The site on this target, a DUF6960 family protein from Deinococcus, poses a mixed chemical problem. Nonpolar side chains on its strands lie among acidic and basic groups, so a binder has to cover greasy surface while finding partners for the charges it approaches. The binder is a nanobody (VHH), numbered sequentially along its chain and not by an antibody scheme. All structures and binding effects described here come from evaluating computer models of the interface, and none is measured.

Target sequence: MEKVRRFGLYPWFEEHGVHLVHSDDLDAWRALGPYGRVFELLGEEGEYLALGYGDQIFWVRPELWRELRDVPFGVGDRVQTQDRIEGIIYEALWHHQHEQAFYLILKQGRRTTKRYSKYDLT

Starting nanobody sequence: EVQLVESGGGLVQPGGSLRLSCAASGSSFSKAFLAWYRQAPGKGRELVAGIDKGGRTVYADSVKGRFTISRDNAKNTLYLQMNSLRPEDTAVYYCAFFVYSEVTGATFRYWGQGTLVTVSS

Structure prediction before any mutation:
């Protein structure tokens, strides 16, 4: 079939080195806290991957990239919950023990704290 | 509220050029990640090119060297210059606009209506 959106993890801590992150992005990267977040791979240019998380783009070296399968949604996506209410994903996170993504949803202008899986959303 | 209007599509011969434009309404253009996607008949929507708020770009391998994405923040307009067009570039092209709302604390992805590009003899 056609190209699909690609998602993955970048399990970075300071001890891995700041050289792995483009210097222009380092402050935003630290503020985000990348560990445990599900990024979208937008592409590659030179020695960098372009990782998206909502409206933020981070240019990182490929060494820590871990691509995931079966991830259908990312931050910013409009989705519908089982009660037929539309929401917008504001966080996409990885549950390491269950090995699947879970999402936090903005509903009716308010951030909610329920954790949704791909099976809870359309 | 953001509205996106694409223009510049049409019929062009192989080897030709087109320039697509995407006019955006709203005040968040300069802070947004902007992108062009395309969807060929019977295929999924794929990223063609993206440009972040700092002007850094990413391209699909199939268009590198032929297409150039650019943004004009003063005119709230995103561009895609397409050169050396081939029949496989035939698709509906969509602009996409990712913007963070401080009011809601969420990032929204907006799509335009699309503009058709047909590359054919």
């Amino acid at each position: 079939m056609e190209k699909v959106r690609r998602f993955g993890l970048y399990p970075w801590f300071e001890e891995h080195g700041v050289h792995l992150v483009h210097s222009d992005d380092l402050d935003a990267w630290r503020a985000l806290g990348p560990y445990g977040r599900v990024f979208e791979l937008l592409g590659e240019e030179g020695e960098y991957l372009a990782l998206g998380y909502g409206d933020q783009i981070f240019w990182v070296r490929p060494e820590l990239w871990r691509e995931l399968r079966d991830v259908p949604f990312g931050v910013g996506d409009r989705v519908q919950t089982q009660d037929r209410i539309e929401g917008i994903i504001y966080e996409a996170l990885w549950h390491h023990q269950h090995e699947q993504a879970f999402y936090l949803i903005l509903k009716q202008g308010r951030r909610t704290t329920k954790r949704y899986s791909k099976y809870d959303l359309t | 509220e953001v509205q996106l209007v694409e223009s510049g599509g049409g019929l062009v011969q192989p080897g030709g050029s087109l320039r697509l434009s995407c006019a955006a309404s709203g005040s968040s253009f300069s802070k947004a990640f902007l992108a062009w996607y395309r969807q060929a008949p019977g295929k999924g929507r794929e990223l063609v090119a993206g440009i972040d708020k700092g002007g850094r770009t990413v391209y699909a391998d199939s268009v590198k060297g032929r297409f150039t994405i650019s943004r004009d923040n003063a005119k709230n307009t995103l561009y895609l210059q397409m050169n050396s067009l081939r029949p496989e570039d035939t698709a509906v092209y969509y602009c996409a606009f990712f913007v963070y709302s401080e009011v809601t604390g969420a990032t929204f992805r907006y799509w335009g209506q699309g503009t058709l590009v047909t590359v054919s003899s």

In the starting model, CDR1, CDR2 and the neighboring framework cover target L42, I57 and W59, while CDR3 reaches target D55, D77, I88, L106 and R111. Each variant makes one edit to the incumbent, the best design so far, and is compared with it.

The first edit, R109→F, replaces a CDR3 arginine that forms a salt bridge with target D77 but also lies near the like charge of target R5. The predicted effect is negative, and the starting design remains the incumbent. The variant has no reliably modelled binding mode, so its contacts are unknown. Plausibly, losing the salt bridge costs more than relieving the repulsion gains.

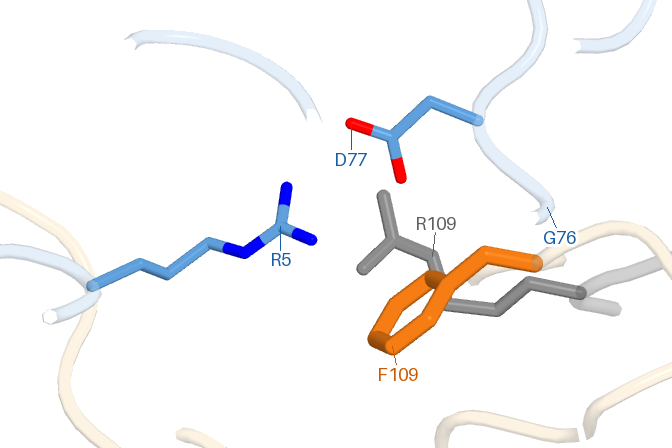
R109→F is shown with target R5, G76 and D77, with the old side chain in gray, the new one in orange and target residues in blue. Here and below, any dashes link polar atoms that lie close in one sampled model; the description keeps to bonds found in a majority of the models.

F98→K alters a CDR3 phenylalanine that rests against D55, in a target loop. This variant scores below the incumbent and is dropped. Again the complex cannot be modelled with confidence. A lysine might be expected to pair with the aspartate, but the position may lack room for a long, charged side chain.

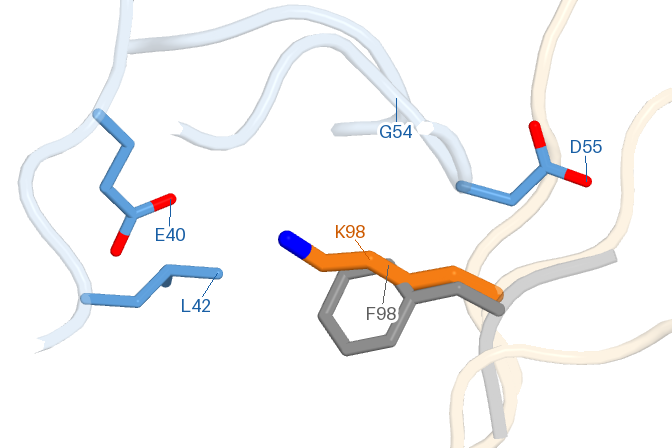
F98→K is shown with target E40, L42, G54 and D55.

F98→A trims the same ring, the one lying against target D55, to a methyl group. The edit is predicted to be strongly beneficial, and the variant becomes the incumbent. Alanine still touches D55, and binder T107 gains a hydrogen bond to that residue's backbone. Together with the lysine result, this suggests that a small residue at 98 lets CDR3 settle more closely against the target loop.

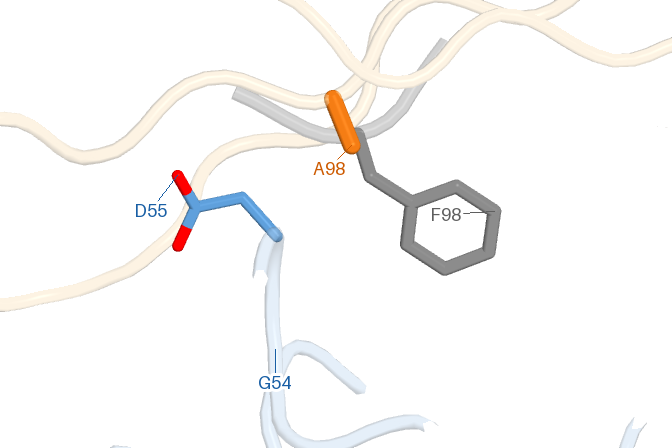
F98→A is shown with target G54 and D55.

R109→K exchanges one cation for another in the binder. In the incumbent, the arginine pairs with target D77 and hydrogen bonds to the backbone of target V75. The predicted effect is positive, so the edit is carried forward alongside A98. Lysine retains both interactions and adds contact with target G76, although it sits near target R5 and binder K43 loses touch with target E2. The slimmer side chain may fit better while still supplying the charge that phenylalanine lacked.

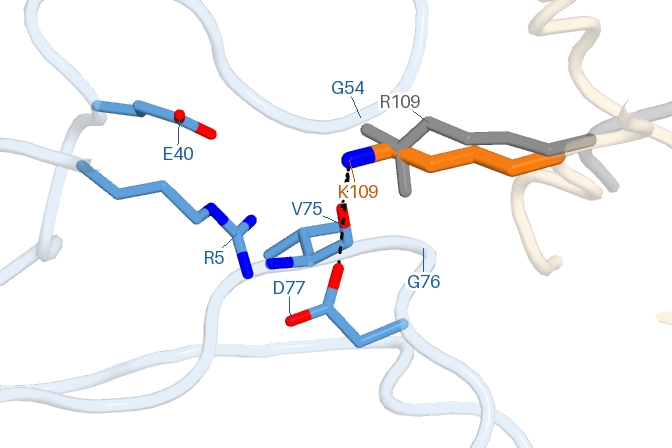
R109→K is shown with target R5, E40, G54, V75, G76 and D77.

In CDR1, F33→I replaces a ring that lies across the target strand residues L42 and I57. The variant scores far below the incumbent. Isoleucine keeps I57 but touches target D55 instead of L42, and the hydrogen bonds from binder T107 and K109 to the target backbone disappear. Hydrophobicity alone seems insufficient, with the broad aromatic face probably needed to span both nonpolar side chains.

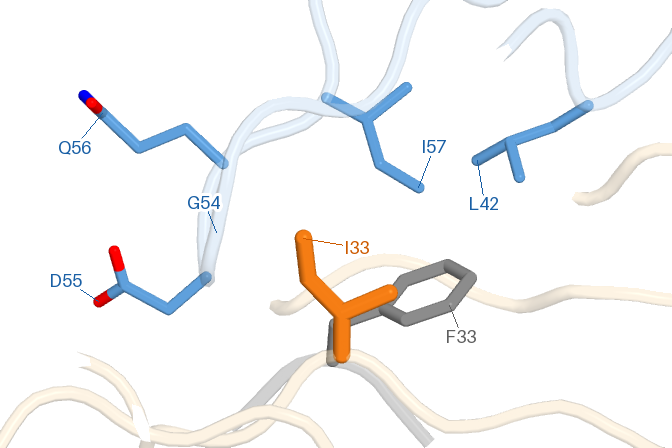
F33→I is shown with target L42, G54, D55, Q56 and I57.

R56→Q removes the charge from a CDR2 residue that forms a salt bridge with D25, on a target helix, and leans on target W59. This edit is predicted to be strongly deleterious and is discarded. No dependable model of the complex emerges. Glutamine is shorter and neutral, so it likely replaces neither the ion pair nor arginine's extended contact with the indole.

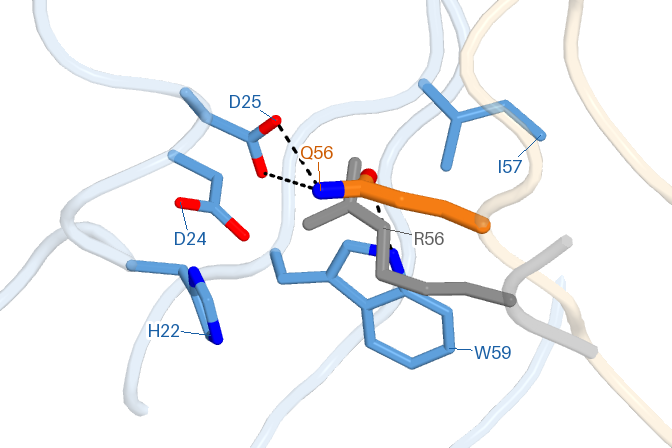
R56→Q is shown with target H22, D24, D25, I57 and W59.

Y59→W enlarges a CDR2 residue whose backbone hydrogen bonds to target E45. The predicted effect is negative, and the tyrosine stays. The new tryptophan only grazes E45, and the adjacent binder V58 trades contact with target G43 for contact with target W59. The larger ring may displace this stretch of the binder enough to break the main-chain bond.

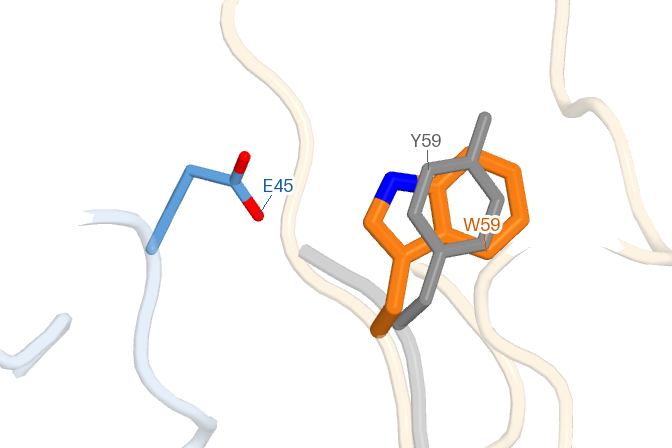
Y59→W is shown with target E45.

G105→E adds an acidic side chain to a CDR3 glycine that hydrogen bonds through its backbone to R111, in a target loop. The edit is predicted to be neutral and is not adopted. Glutamate preserves the backbone bond, lies against R111 and forms a salt bridge with it. These additions may be offset by the cost of desolvating the charges or of giving up glycine's conformational freedom.

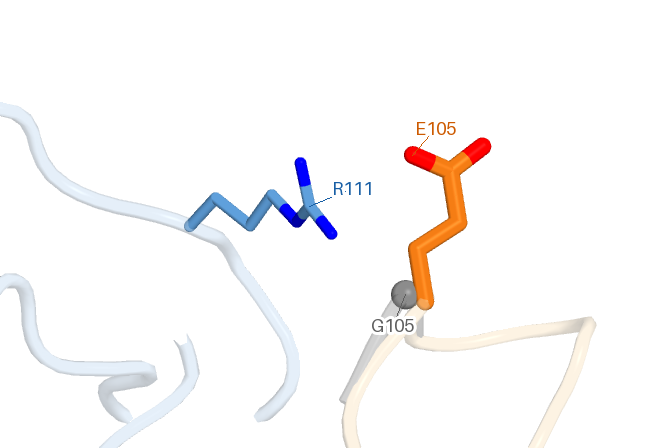
G105→E is shown with target R111.

G105→N places an uncharged amide at the same binder position, where glycine offers target R111 only its backbone. This variant scores below the incumbent. Asparagine keeps the backbone bond and touches R111, while binder K109 loses its bond to target V75. It may pay the price of replacing glycine without a salt bridge in return.

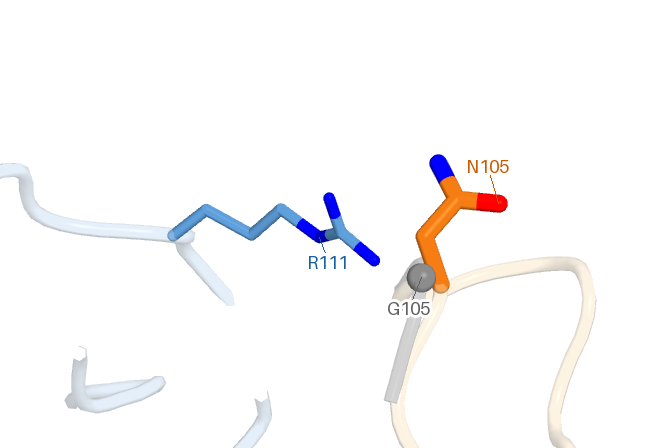
G105→N is shown with target R111.

G105→D tries a shorter acid in place of the glycine bonded to target R111. The predicted effect is negative. Aspartate retains the backbone bond and both contacts and pairs with R111, much as glutamate does. Elsewhere, binder K43 and T104 gain contacts with target E2 and G109, respectively, and binder K109 releases target V75. A salt bridge is evidently no guarantee of improvement, and the contacts do not clearly explain why the two acids differ.

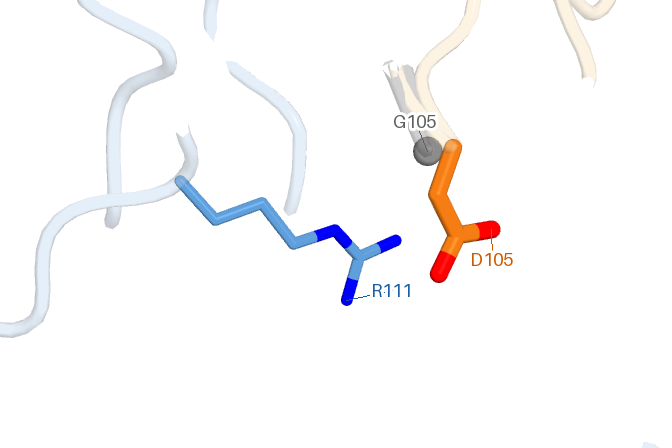
G105→D is shown with target R111.

T104→V swaps a hydroxyl for a methyl on a CDR3 residue that rests on target L106. The variant scores about level with the incumbent, which is retained. Valine keeps the L106 contact, and binder Y100 gains a hydrogen bond to target R111, but binder F108 loses target L106 and binder K109 loses its bond to target V75. The hydroxyl appears dispensable, with the small gains and losses perhaps cancelling.

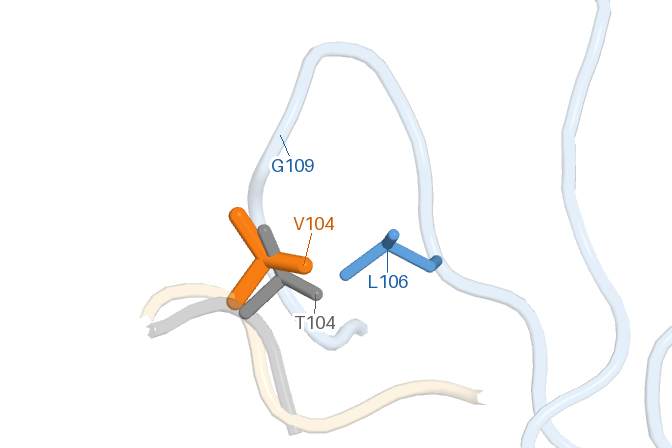
T104→V is shown with target L106 and G109.

G105→S puts a small polar side chain on the glycine whose backbone engages target R111. It is predicted to be deleterious. Serine maintains the hydrogen bond and adds contact with R111, so no lost interaction accounts for the result. The cost may lie in the loop itself, since glycine can adopt backbone angles that strain other residues.

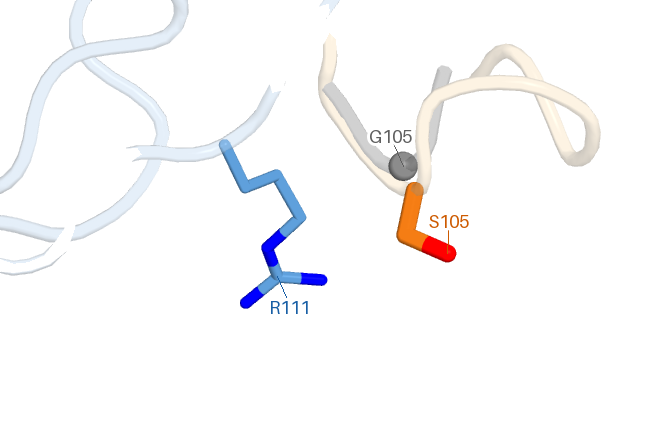
G105→S is shown with target R111.

In CDR2, V58→M lengthens a side chain that in the incumbent touches target L42, G43, E45 and A50. The predicted effect is essentially nil, and valine stays. Methionine keeps L42 and A50 and reaches target W59, but gives up G43 and E45. The flexible chain seems to exchange one part of the surface for another.

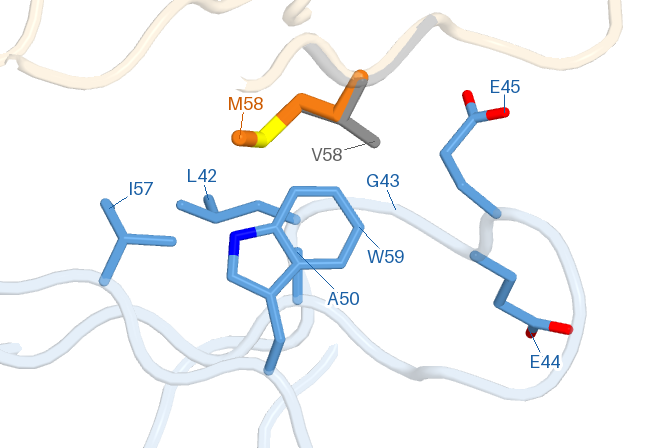
V58→M is shown with target L42, G43, E44, E45, A50, I57 and W59.

V58→F sets an aromatic ring where valine meets target L42, G43, E45 and A50. The variant scores above the incumbent and replaces it, retaining A98 and K109. Phenylalanine loses G43 but holds L42, E45 and A50 while extending to target W59, which also gains a hydrogen bond from binder D52. A rigid, flat ring probably covers this patch more fully than valine or methionine. The bond from binder K109 to target V75 is lost here too, which suggests that it is not essential.

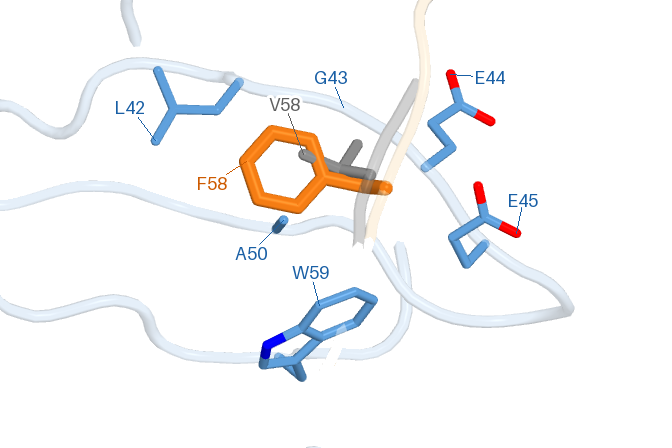
V58→F is shown with target L42, G43, E44, E45, A50 and W59.

T107→S removes a methyl from a CDR3 threonine that lies against target G54 and D55 and hydrogen bonds to both the side chain and backbone of D55. The predicted effect is negative. Serine keeps those bonds and the G54 contact but no longer sits snugly against D55. The methyl likely contributes close packing and may help orient the hydroxyl.

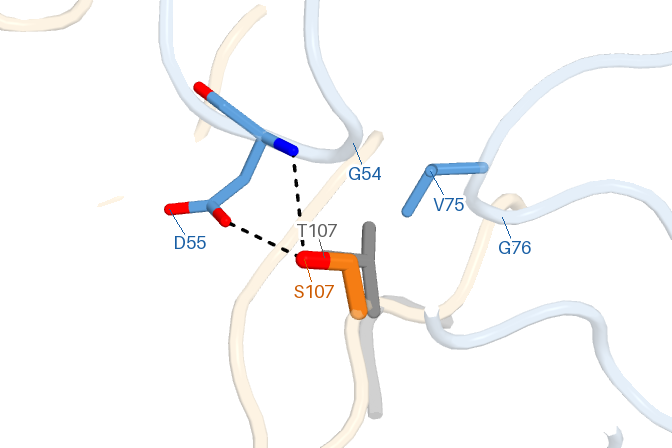
T107→S is shown with target G54, D55, V75 and G76.

G105→V introduces a branched, nonpolar residue at the glycine bonded to target R111. This variant scores below the incumbent. The backbone bond persists, valine touches R111, and binder G44 gains a backbone hydrogen bond to target E2. As with the other replacements, extra contact brings no predicted benefit, which fits the idea that this loop position prefers glycine's flexibility.

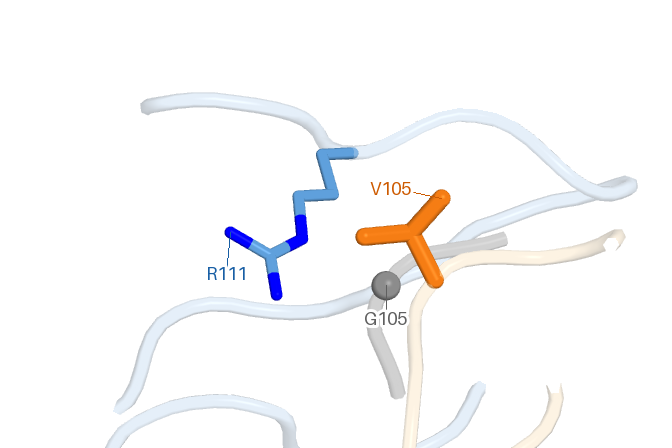
G105→V is shown with target R111.

T107→A strips the hydroxyl from the binder threonine that packs against target G54 and D55 and hydrogen bonds to D55. The edit is predicted to be strongly deleterious. Alanine touches both residues but makes no hydrogen bond to D55. Binder Y59 also loses its bond to target E45 and binder A106 leaves target L106, though binder K109 finds a salt bridge with target E40. The steeper decline than with serine suggests that the hydroxyl anchors CDR3.

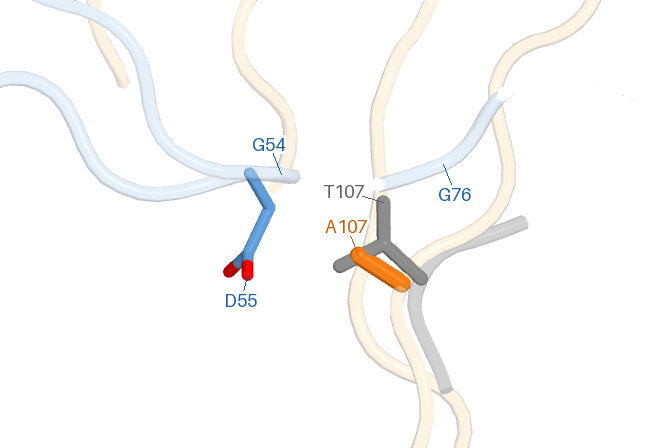
T107→A is shown with target G54, D55 and G76.

K109→S shortens and neutralizes the binder lysine that pairs with target D77, touches target G76 and lies near target R5. The variant scores far below the incumbent and is not kept. Serine makes only glancing contact with target G76 and R78, and the bond between binder D52 and target W59 is lost. As with phenylalanine, removing the cation appears to cost more than escaping R5 is worth.

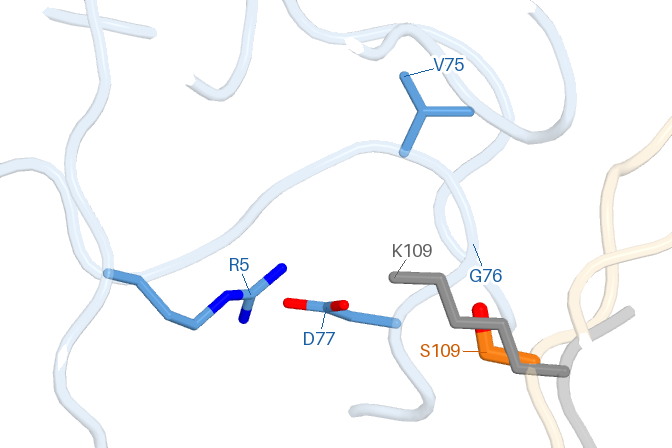
K109→S is shown with target R5, V75, G76 and D77.

The best design overall combines F98→A, R109→K and V58→F. It scores far above the starting nanobody in predicted binding, and its interface is modelled with confidence.

Final nanobody sequence: EVQLVESGGGLVQPGGSLRLSCAASGSSFSKAFLAWYRQAPGKGRELVAGIDKGGRTFYADSVKGRFTISRDNAKNTLYLQMNSLRPEDTAVYYCAFAVYSEVTGATFKYWGQGTLVTVSS

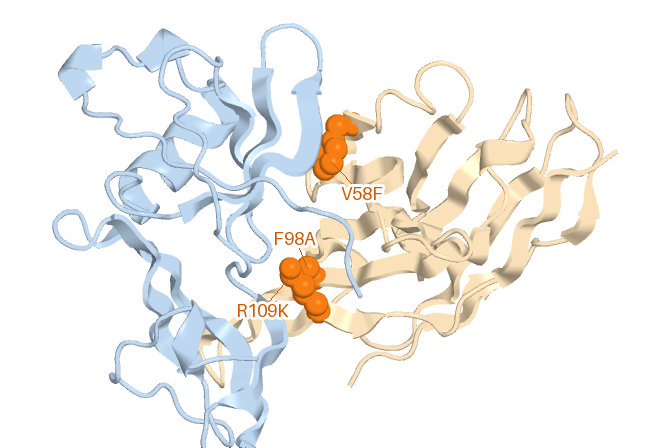
The whole final complex is shown with the target in pale blue, the binder in pale orange and the side chains that differ from the start as orange spheres.

For this target, the predictions favor aromatic rings over the nonpolar strand surface, with binder F33 spanning target L42 and I57 and binder F58 covering target L42, A50 and W59. They favor a cation for each of the target aspartates D25 and D77, supplied by arginine at binder position 56 and by lysine, in preference to arginine, at 109. At target D55 they favor a small residue at binder position 98 and threonine at 107, whose hydroxyl and methyl both appear to count. Binder position 104 accepts threonine or valine against target L106. The backbone bonds to target E45 and R111 are served by tyrosine at binder position 59 and glycine at 105, where only glutamate among the replacements tried holds level. The changes to avoid, according to these predictions, are neutralizing binder positions 56 or 109, placing bulk at 98, exchanging the ring at 33 for a branched aliphatic, enlarging 59, trimming 107, and adding short side chains at 105 merely to gain contact.